Shaping a nanobody against a HEAT repeat protein

The starting design is a 119-residue nanobody that rests its three binding loops, CDR1 to CDR3, against helices and nearby loops of a HEAT repeat domain-containing protein.

The target sequence, possibly one domain of that protein: MHWSLSERNNMDRPERSEFDSVDPAPPSENKDIVSLRTSLCNEKERMFLRMRALFSLRNIGGKEAVDALAAAFESDSALLKHEIAYVMGQMQDSSAVPHLIDRLADMNEDVMVRHEAAEALGAIGDRVAMATLEEYVNDESVVVAESCEVAIDLLDYVSSKRLDYSQ

The starting nanobody: QVQLQESGGGLVQAGGSLRLSCAASGFTVSTYFMGWYRQAPGKEREFVAWIFPSGATVYADSVKGRFTISRDNAKNTVYLQMNSLKPEDTAVYYCARDNSASVTGDLYWGQGTQVTVSS

Modelled complex:
């Protein structure tokens, strides 16, 4: 069923950067998740407005917001799907992990989305993704393979509290 | 109507094998996150294995290398091949459709099938 969300959200996680980033679109002022999901999933809506919904959902957080974001993985837009995976990594909510595993493992998915899914799995820090990342570390796409390599190293770094790459 | 019907449970000696089946109706198994879960007496229900629309699989550490989840899309059926069974694997095994994209969080369970591993 669901993994124990409190247990997974209490595990050691990668540290967030001290640098702020600028979002491609300002979050929507609308805080209603059902309305935001509708806007996000509307293929006929302007991309800027879909992204405003996306970043509002990121800021709301929690499993319900993750579920709304994941619904838009059915989009025709690789750009939108990439941004969904990116913000899921920022949210560091383990409820996103199954969706990101599915995107990384879909060989028909755009490599832009697949590589970002791998990076997001590393950023979330949930080691349940390790086996999937290892499966694609030698992917035909170099950007996917390298993203998996970095994500594996990040998962190991957090677990060991130390990562020795001086060699 | 969505239905999940598990079968294949039973009594087996440690080291033995069983194959569980989950026949689904009312939806297509290949388009959903499908899983096997188990619940031992007095314990919480725990994750065993998932199979994703992409065909990817994920396993709990306790079963990795011994259990294999698979599906047959033509039969709309999900399987759990359980090898090298241990007494600790004794539990009721549930097939589930995970609807993680739903705002309401609706999950659909089968009725379960008992697996008992004797030492």
């Amino acid at each position: 069923m669901h993994w124990s969300l409190s247990e997974r959200n209490n595990m050691d996680r990668p540290e967030r950067s001290e640098f702020d980033s600028v979002d491609p679109a300002p979050p929507s002022e609308n805080k209603d998740i059902v309305s935001l999901r509708t806007s996000l999933c509307n293929e006929k809506e302007r991309m800027f407005l879909r992204m405003r919904a996306l970043f509002s959902l990121r800021n709301i957080g929690g499993k319900e917001a993750v579920d709304a974001l994941a619904a838009a993985f059915e989009s025709d837009s690789a750009l939108l799907k990439h941004e969904i995976a990116y913000v899921m990594g920022q949210m560091q909510d383990s409820s996103a992990v199954p969706h990101l595993i599915d995107r990384l493992a879909d060989m028909n998915e755009d490599v832009m989305v697949r590589h970002e899914a791998a990076e997001a799995l590393g950023a979330i820090g949930d080691r349940v993704a390790m086996a999937t990342l290892e499966e694609y570390v030698n992917d035909e796409s170099v950007v996917v393979a390298e993203s998996c390599e970095v994500a594996i190293d990040l998962l190991d770094y957090v677990s060991s509290k130390r990562l020795d790459y001086s060699q | 109507q969505v239905q999940l019907q598990e079968s294949g449970g039973g009594l087996v000696q440690a080291g033995g094998s069983l194959r569980l089946s989950c026949a689904a109706s009312g939806f297509t198994v290949s388009t959903y996150f499908m899983g096997w879960y188990r619940q031992a007496p007095g314990k919480e229900r725990e994750f065993v294995a998932w199979i994703f629309p992409s065909g990817a699989t994920v396993y709990a550490d306790s079963v990795k290398g011994r259990f294999t989840i698979s599906r047959d899309n033509a039969k709309n059926t999900v399987y759990l091949q359980m090898n090298s069974l241990k007494p600790e694997d004794t539990a009721v095994y549930y097939c589930a459709r995970d609807n993680s994209a739903s705002v309401t969080g609706d999950l659909y369970w089968g009725q379960g099938t008992q697996v008992t591993v004797s030492s």

Residues are numbered sequentially along each chain, not by an antibody scheme. The binder's Phe33 in CDR1 and Trp50, Phe52, Pro53, Ser54 and Val58 in CDR2 gather around the target stretch from Pro98 to Asp106. In CDR3, Val103 and Leu107 meet the target's Arg37 and His2, respectively. Every complex here is modeled, and every binding outcome is a prediction rather than a measurement.

What happens if F52W and L107F enlarge two contacting side chains? The design is far inferior to the start by the score. Binder Phe52 lay against target Pro98, Ile101 and Asp102, and binder Leu107 against target His2, but now no reliable pose emerges. Crowding is plausible, though either mutation could be responsible.

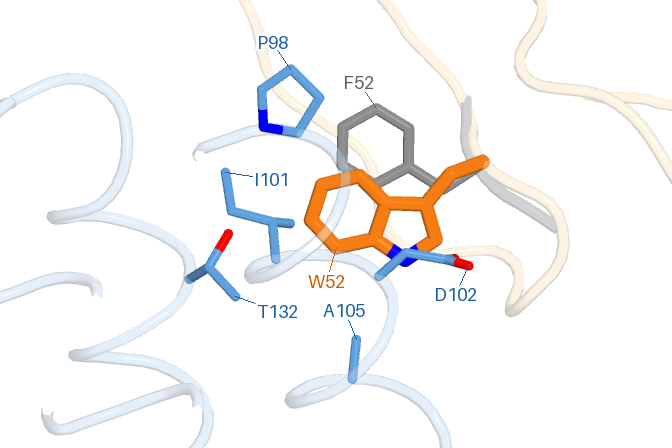
F52W overlaid on the earlier pose near target Pro98, Ile101 and Asp102, with the old side chain gray, the new one orange and target residues blue. Each close-up shows one of several predicted models, with close polar atoms joined by dashes; the text goes by what most predictions agree on, which may be fewer bonds.

How does W50V fare in CDR2? By the score it is far inferior to the start. The binder's tryptophan touched target Pro98, and with valine the nanobody cannot be placed with confidence. A small branched side chain probably cannot replace that broad ring.

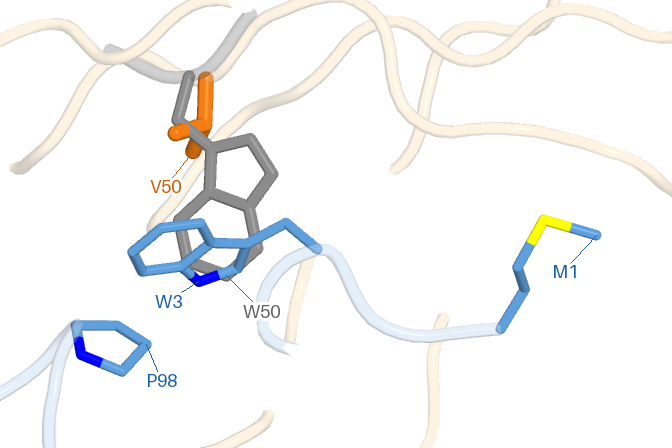
W50V beside target Met1, Trp3 and Pro98.

What about W50Q together with S54G? This too is far inferior by the score, and its placement is uncertain. Besides the ring against target Pro98, it removes the side chain of a serine that hydrogen-bonded to target Asp102 and touched Ale105's neighborhood at Ala105 and Asp106. Either loss could matter.

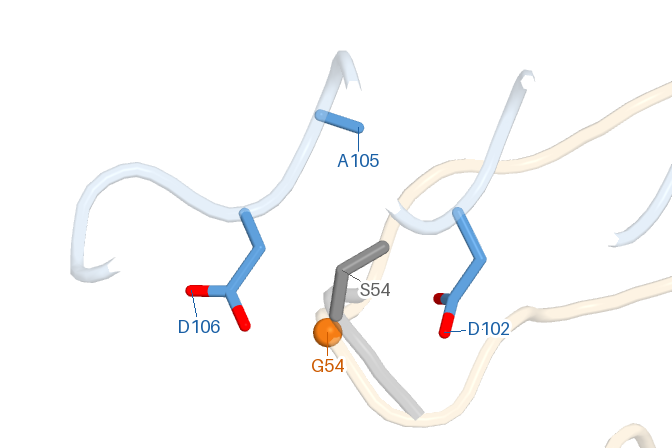
S54G overlaid on the earlier pose, with target Asp102, Ala105 and Asp106.

Suppose CDR3 takes V103G and L107D: what follows? The design is superior by the score and becomes the running best. The pose shifts, and glycine only grazes target Arg37, where valine had packed. Aspartate trades leucine's contact with target His2 for packing on Met1 and a hydrogen bond to its backbone. A polar partner may suit this chain end, although the two mutations are not separated.

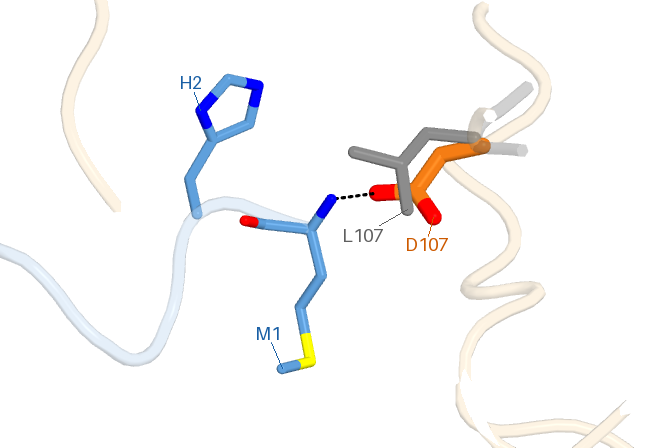
L107D beside target Met1 and His2.

Where do F52R and S54F lead? They leave the design far inferior to the running best by the score, without a dependable pose. Arginine brings charge to a ring's place against target Pro98 and Ile101, while phenylalanine lacks serine's hydroxyl for bonding to target Asp102. Both look like chemical mismatches.

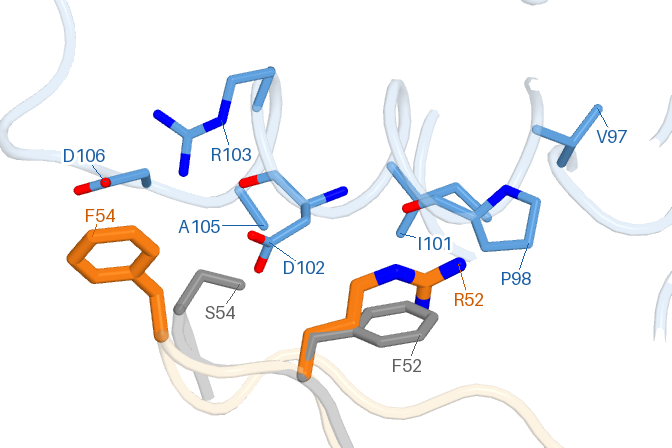
F52R and S54F overlaid on the earlier pose, near target Pro98, Ile101, Asp102 and Asp106.

What does A56I do in CDR2? The result is far inferior by the score. The binder's alanine only brushed target Ile101 and Ala105, and isoleucine yields no trustworthy complex. A light contact apparently need not mean there is room to fill.

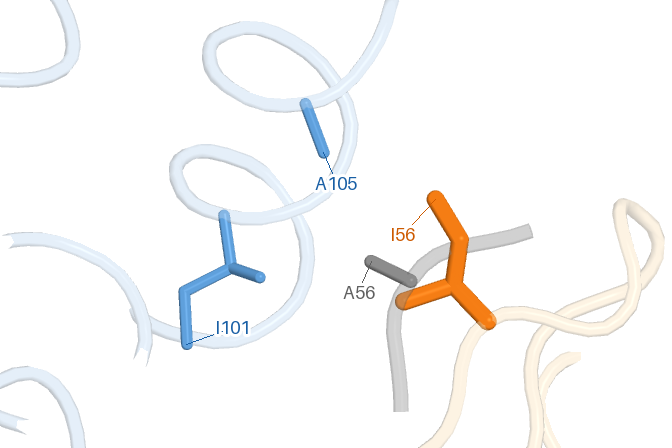
A56I beside target Ile101 and Ala105.

How do G103V and D107Q compare with the running best? By the score, the pair is inferior. Valine regains its packing on target Arg37, but glutamine keeps no lasting contact where aspartate bonded to target Met1. The restored packing seems not to compensate.

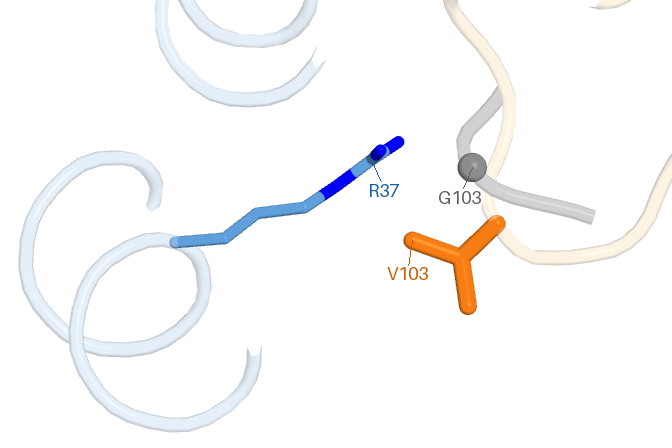
G103V beside target Arg37.

And P53H in CDR2 with D98Y in CDR3? This design is far inferior by the score and finds no convincing pose. Binder Pro53 lightly touched target Asp102, and binder Asp98 rested on target Met1. Both replacements are bulkier, so either might disturb the fit.

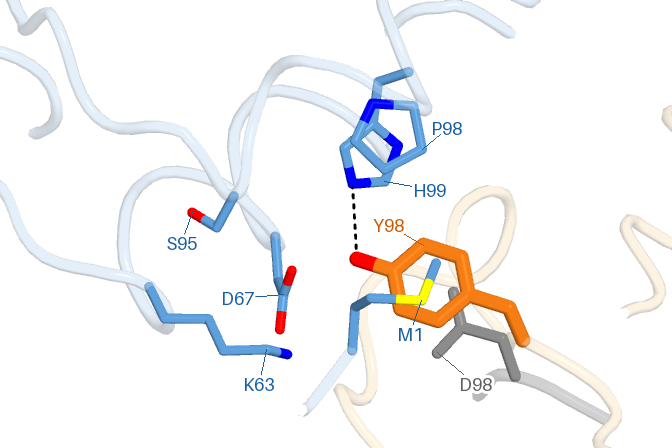
D98Y among target residues including Met1, Lys63, Asp67 and His99.

What comes of S100Y and D107I in CDR3? The design is inferior by the score. Serine's hydrogen bond to target Lys63 gives way to tyrosine packing on target His99, and isoleucine loses aspartate's hold on target Met1. The pose also shifts, and binder Trp50 loses contact with target Trp3. The losses may outweigh the new packing.

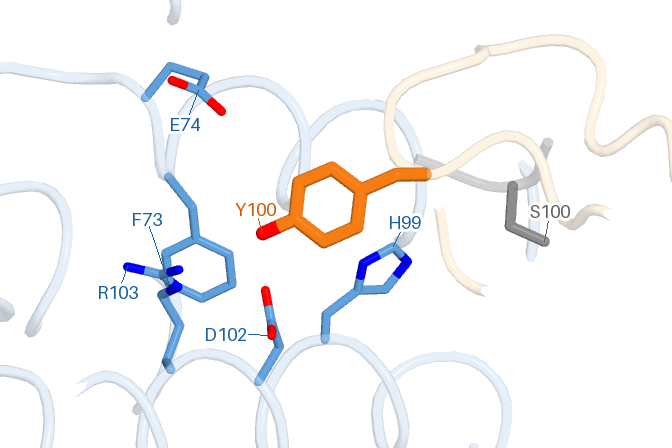
S100Y with the old binder overlaid on the new pose, near target Glu74, His99 and Asp102.

What if F33Y and F52L arrive together? The design is superior by the score, and both mutations carry forward. Tyrosine keeps the ring's contacts with target Pro98, His99 and Asp102 and adds a hydrogen bond to His99. Leucine still covers target Pro98, Ile101 and Asp102. Binder Val58 and Asp107 lose their packing on target Ile101 and Met1, respectively. The added bond may help, but neither mutation is tested alone.

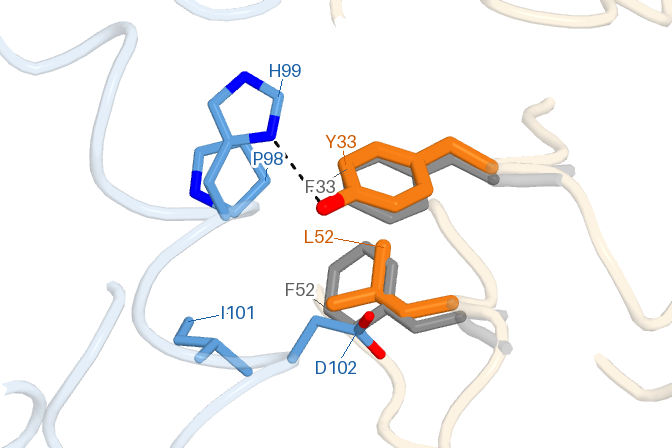
F33Y and F52L with target Pro98, His99, Ile101 and Asp102.

How does P53R alone turn out? Superior by the score, it becomes the running best. Proline simply lay against target Asp102, whereas arginine makes a backbone hydrogen bond with it and a salt bridge to target Glu74. Complementary charge is a likely reason for the gain. Elsewhere, the binder's Asp107 and framework Tyr37 gain packing on target Met1, while its Ser54 loses packing on target Asp102.

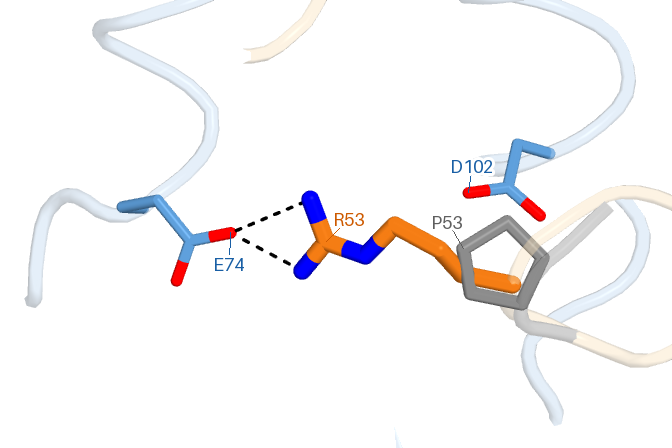
P53R with target Glu74 and Asp102.

What is the effect of S100T? The score puts it about level with the running best, so serine stays. Threonine exchanges the bond to target Lys63 for a backbone hydrogen bond to target Arg37 and contact with Asp67 and His99. Binder Tyr37, Asp107 and Trp109 stop packing on target Met1, so gains and losses may cancel.

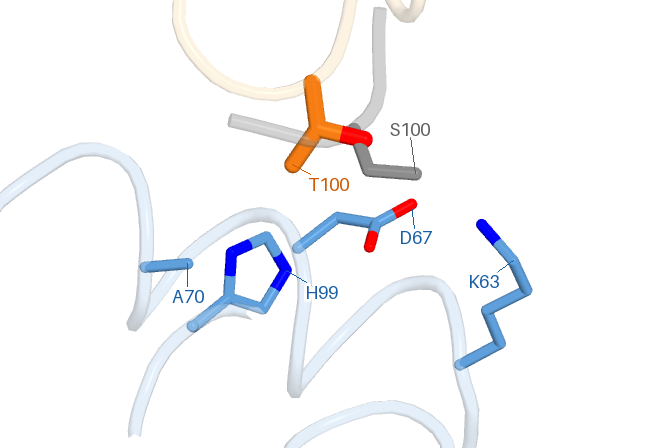
S100T with target Lys63, Asp67, Ala70 and His99.

What about S100W with A101P? By the score this design is superior, and it becomes the running best. Tryptophan gives up serine's bond to target Lys63, spreads over target Asp67, Ala70, Ala71 and His99, and hydrogen-bonds to the Asp67 backbone. Where alanine skimmed target Ala71 and His99, proline makes a backbone hydrogen bond to target Arg37. Binder Asp107 loses its packing on target Met1. The broad ring may suit this helical surface and proline may steady the loop, but their shares are unknown.

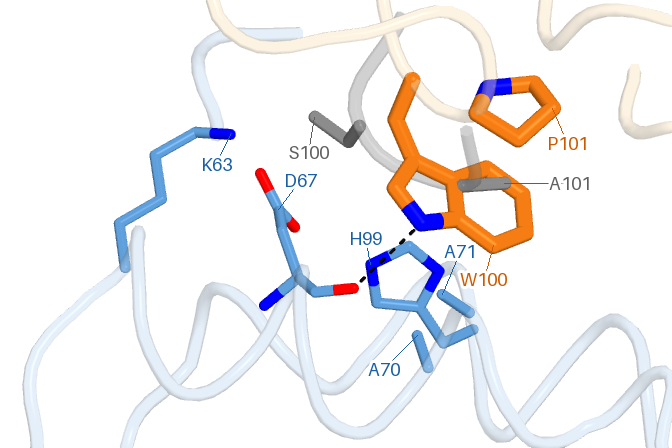
S100W and A101P with target Lys63, Asp67, Ala70, Ala71 and His99.

How do T31S in CDR1 and R53K in CDR2 fare? The pair is inferior by the score. Neither threonine nor serine at binder position 31 touches the target consistently, and lysine keeps arginine's links to target Glu74 and Asp102. The contacts do not explain this result.

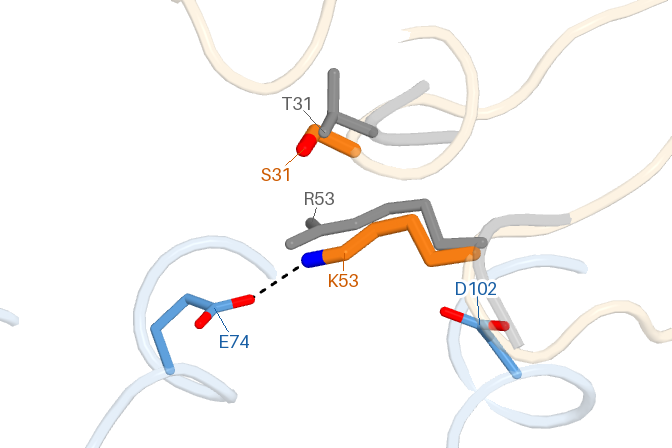
R53K and T31S, with target Glu74 and Asp102.

What follows from Y33L and S54Y? The design is far inferior by the score, with no credible pose. Leucine removes a ring that touched target Met1, Pro98, His99 and Asp102, along with its bond to His99. Tyrosine adds bulk where the small serine bonded to target Asp102. Either could upset the interface.

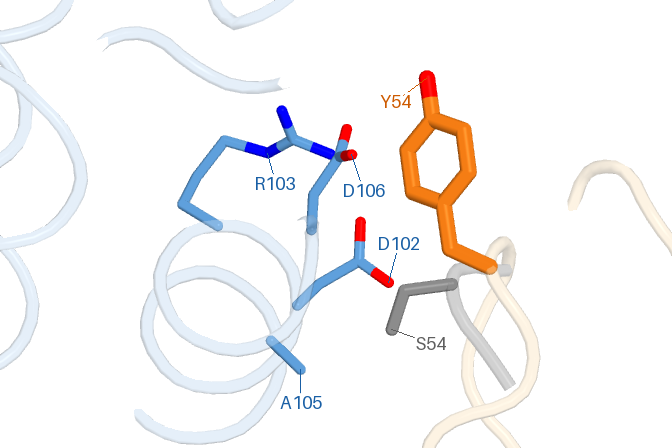
S54Y near target Asp102, Arg103, Ala105 and Asp106.

The best design overall therefore carries F33Y, F52L, P53R, S100W, A101P, V103G and L107D. It is far superior to the start by the score, and its interface is predicted with confidence.

Its sequence: QVQLQESGGGLVQAGGSLRLSCAASGFTVSTYYMGWYRQAPGKEREFVAWILRSGATVYADSVKGRFTISRDNAKNTVYLQMNSLKPEDTAVYYCARDNWPSGTGDDYWGQGTQVTVSS

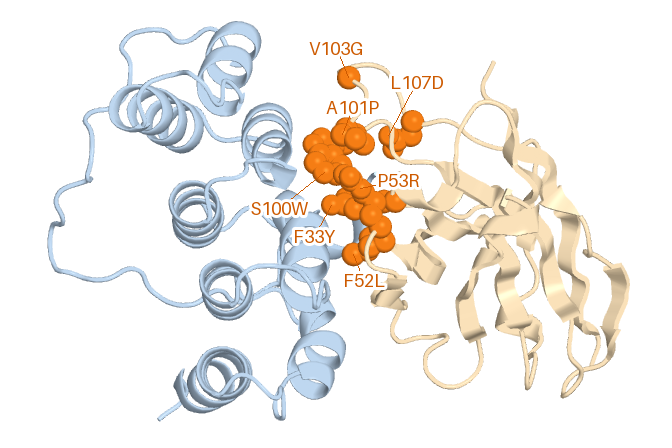
The whole final complex, with the target pale blue, the binder pale orange and side chains that differ from the start as orange spheres.

So what does this target want from a binder? Against its helix from Pro98 to Ala105, the predictions favor tyrosine at binder position 33, a hydrophobic residue such as leucine at 52, and a small hydrogen-bonding serine at 54, with arginine at 53 reaching target Glu74. In CDR3, they favor tryptophan at 100 across target Asp67, Ala70 and Ala71, paired with proline at 101. At the target's N-terminus, they favor tryptophan at binder position 50 and aspartate at 107, the latter introduced alongside glycine at 103.

The predictions argue against shrinking binder Trp50 to valine or enlarging binder Ala56 to isoleucine. Less certainly, since these changes come in pairs, they also disfavor aromatic rings at binder position 54, tryptophan or arginine at 52, and giving up the ring at 33 or the aspartate at 107.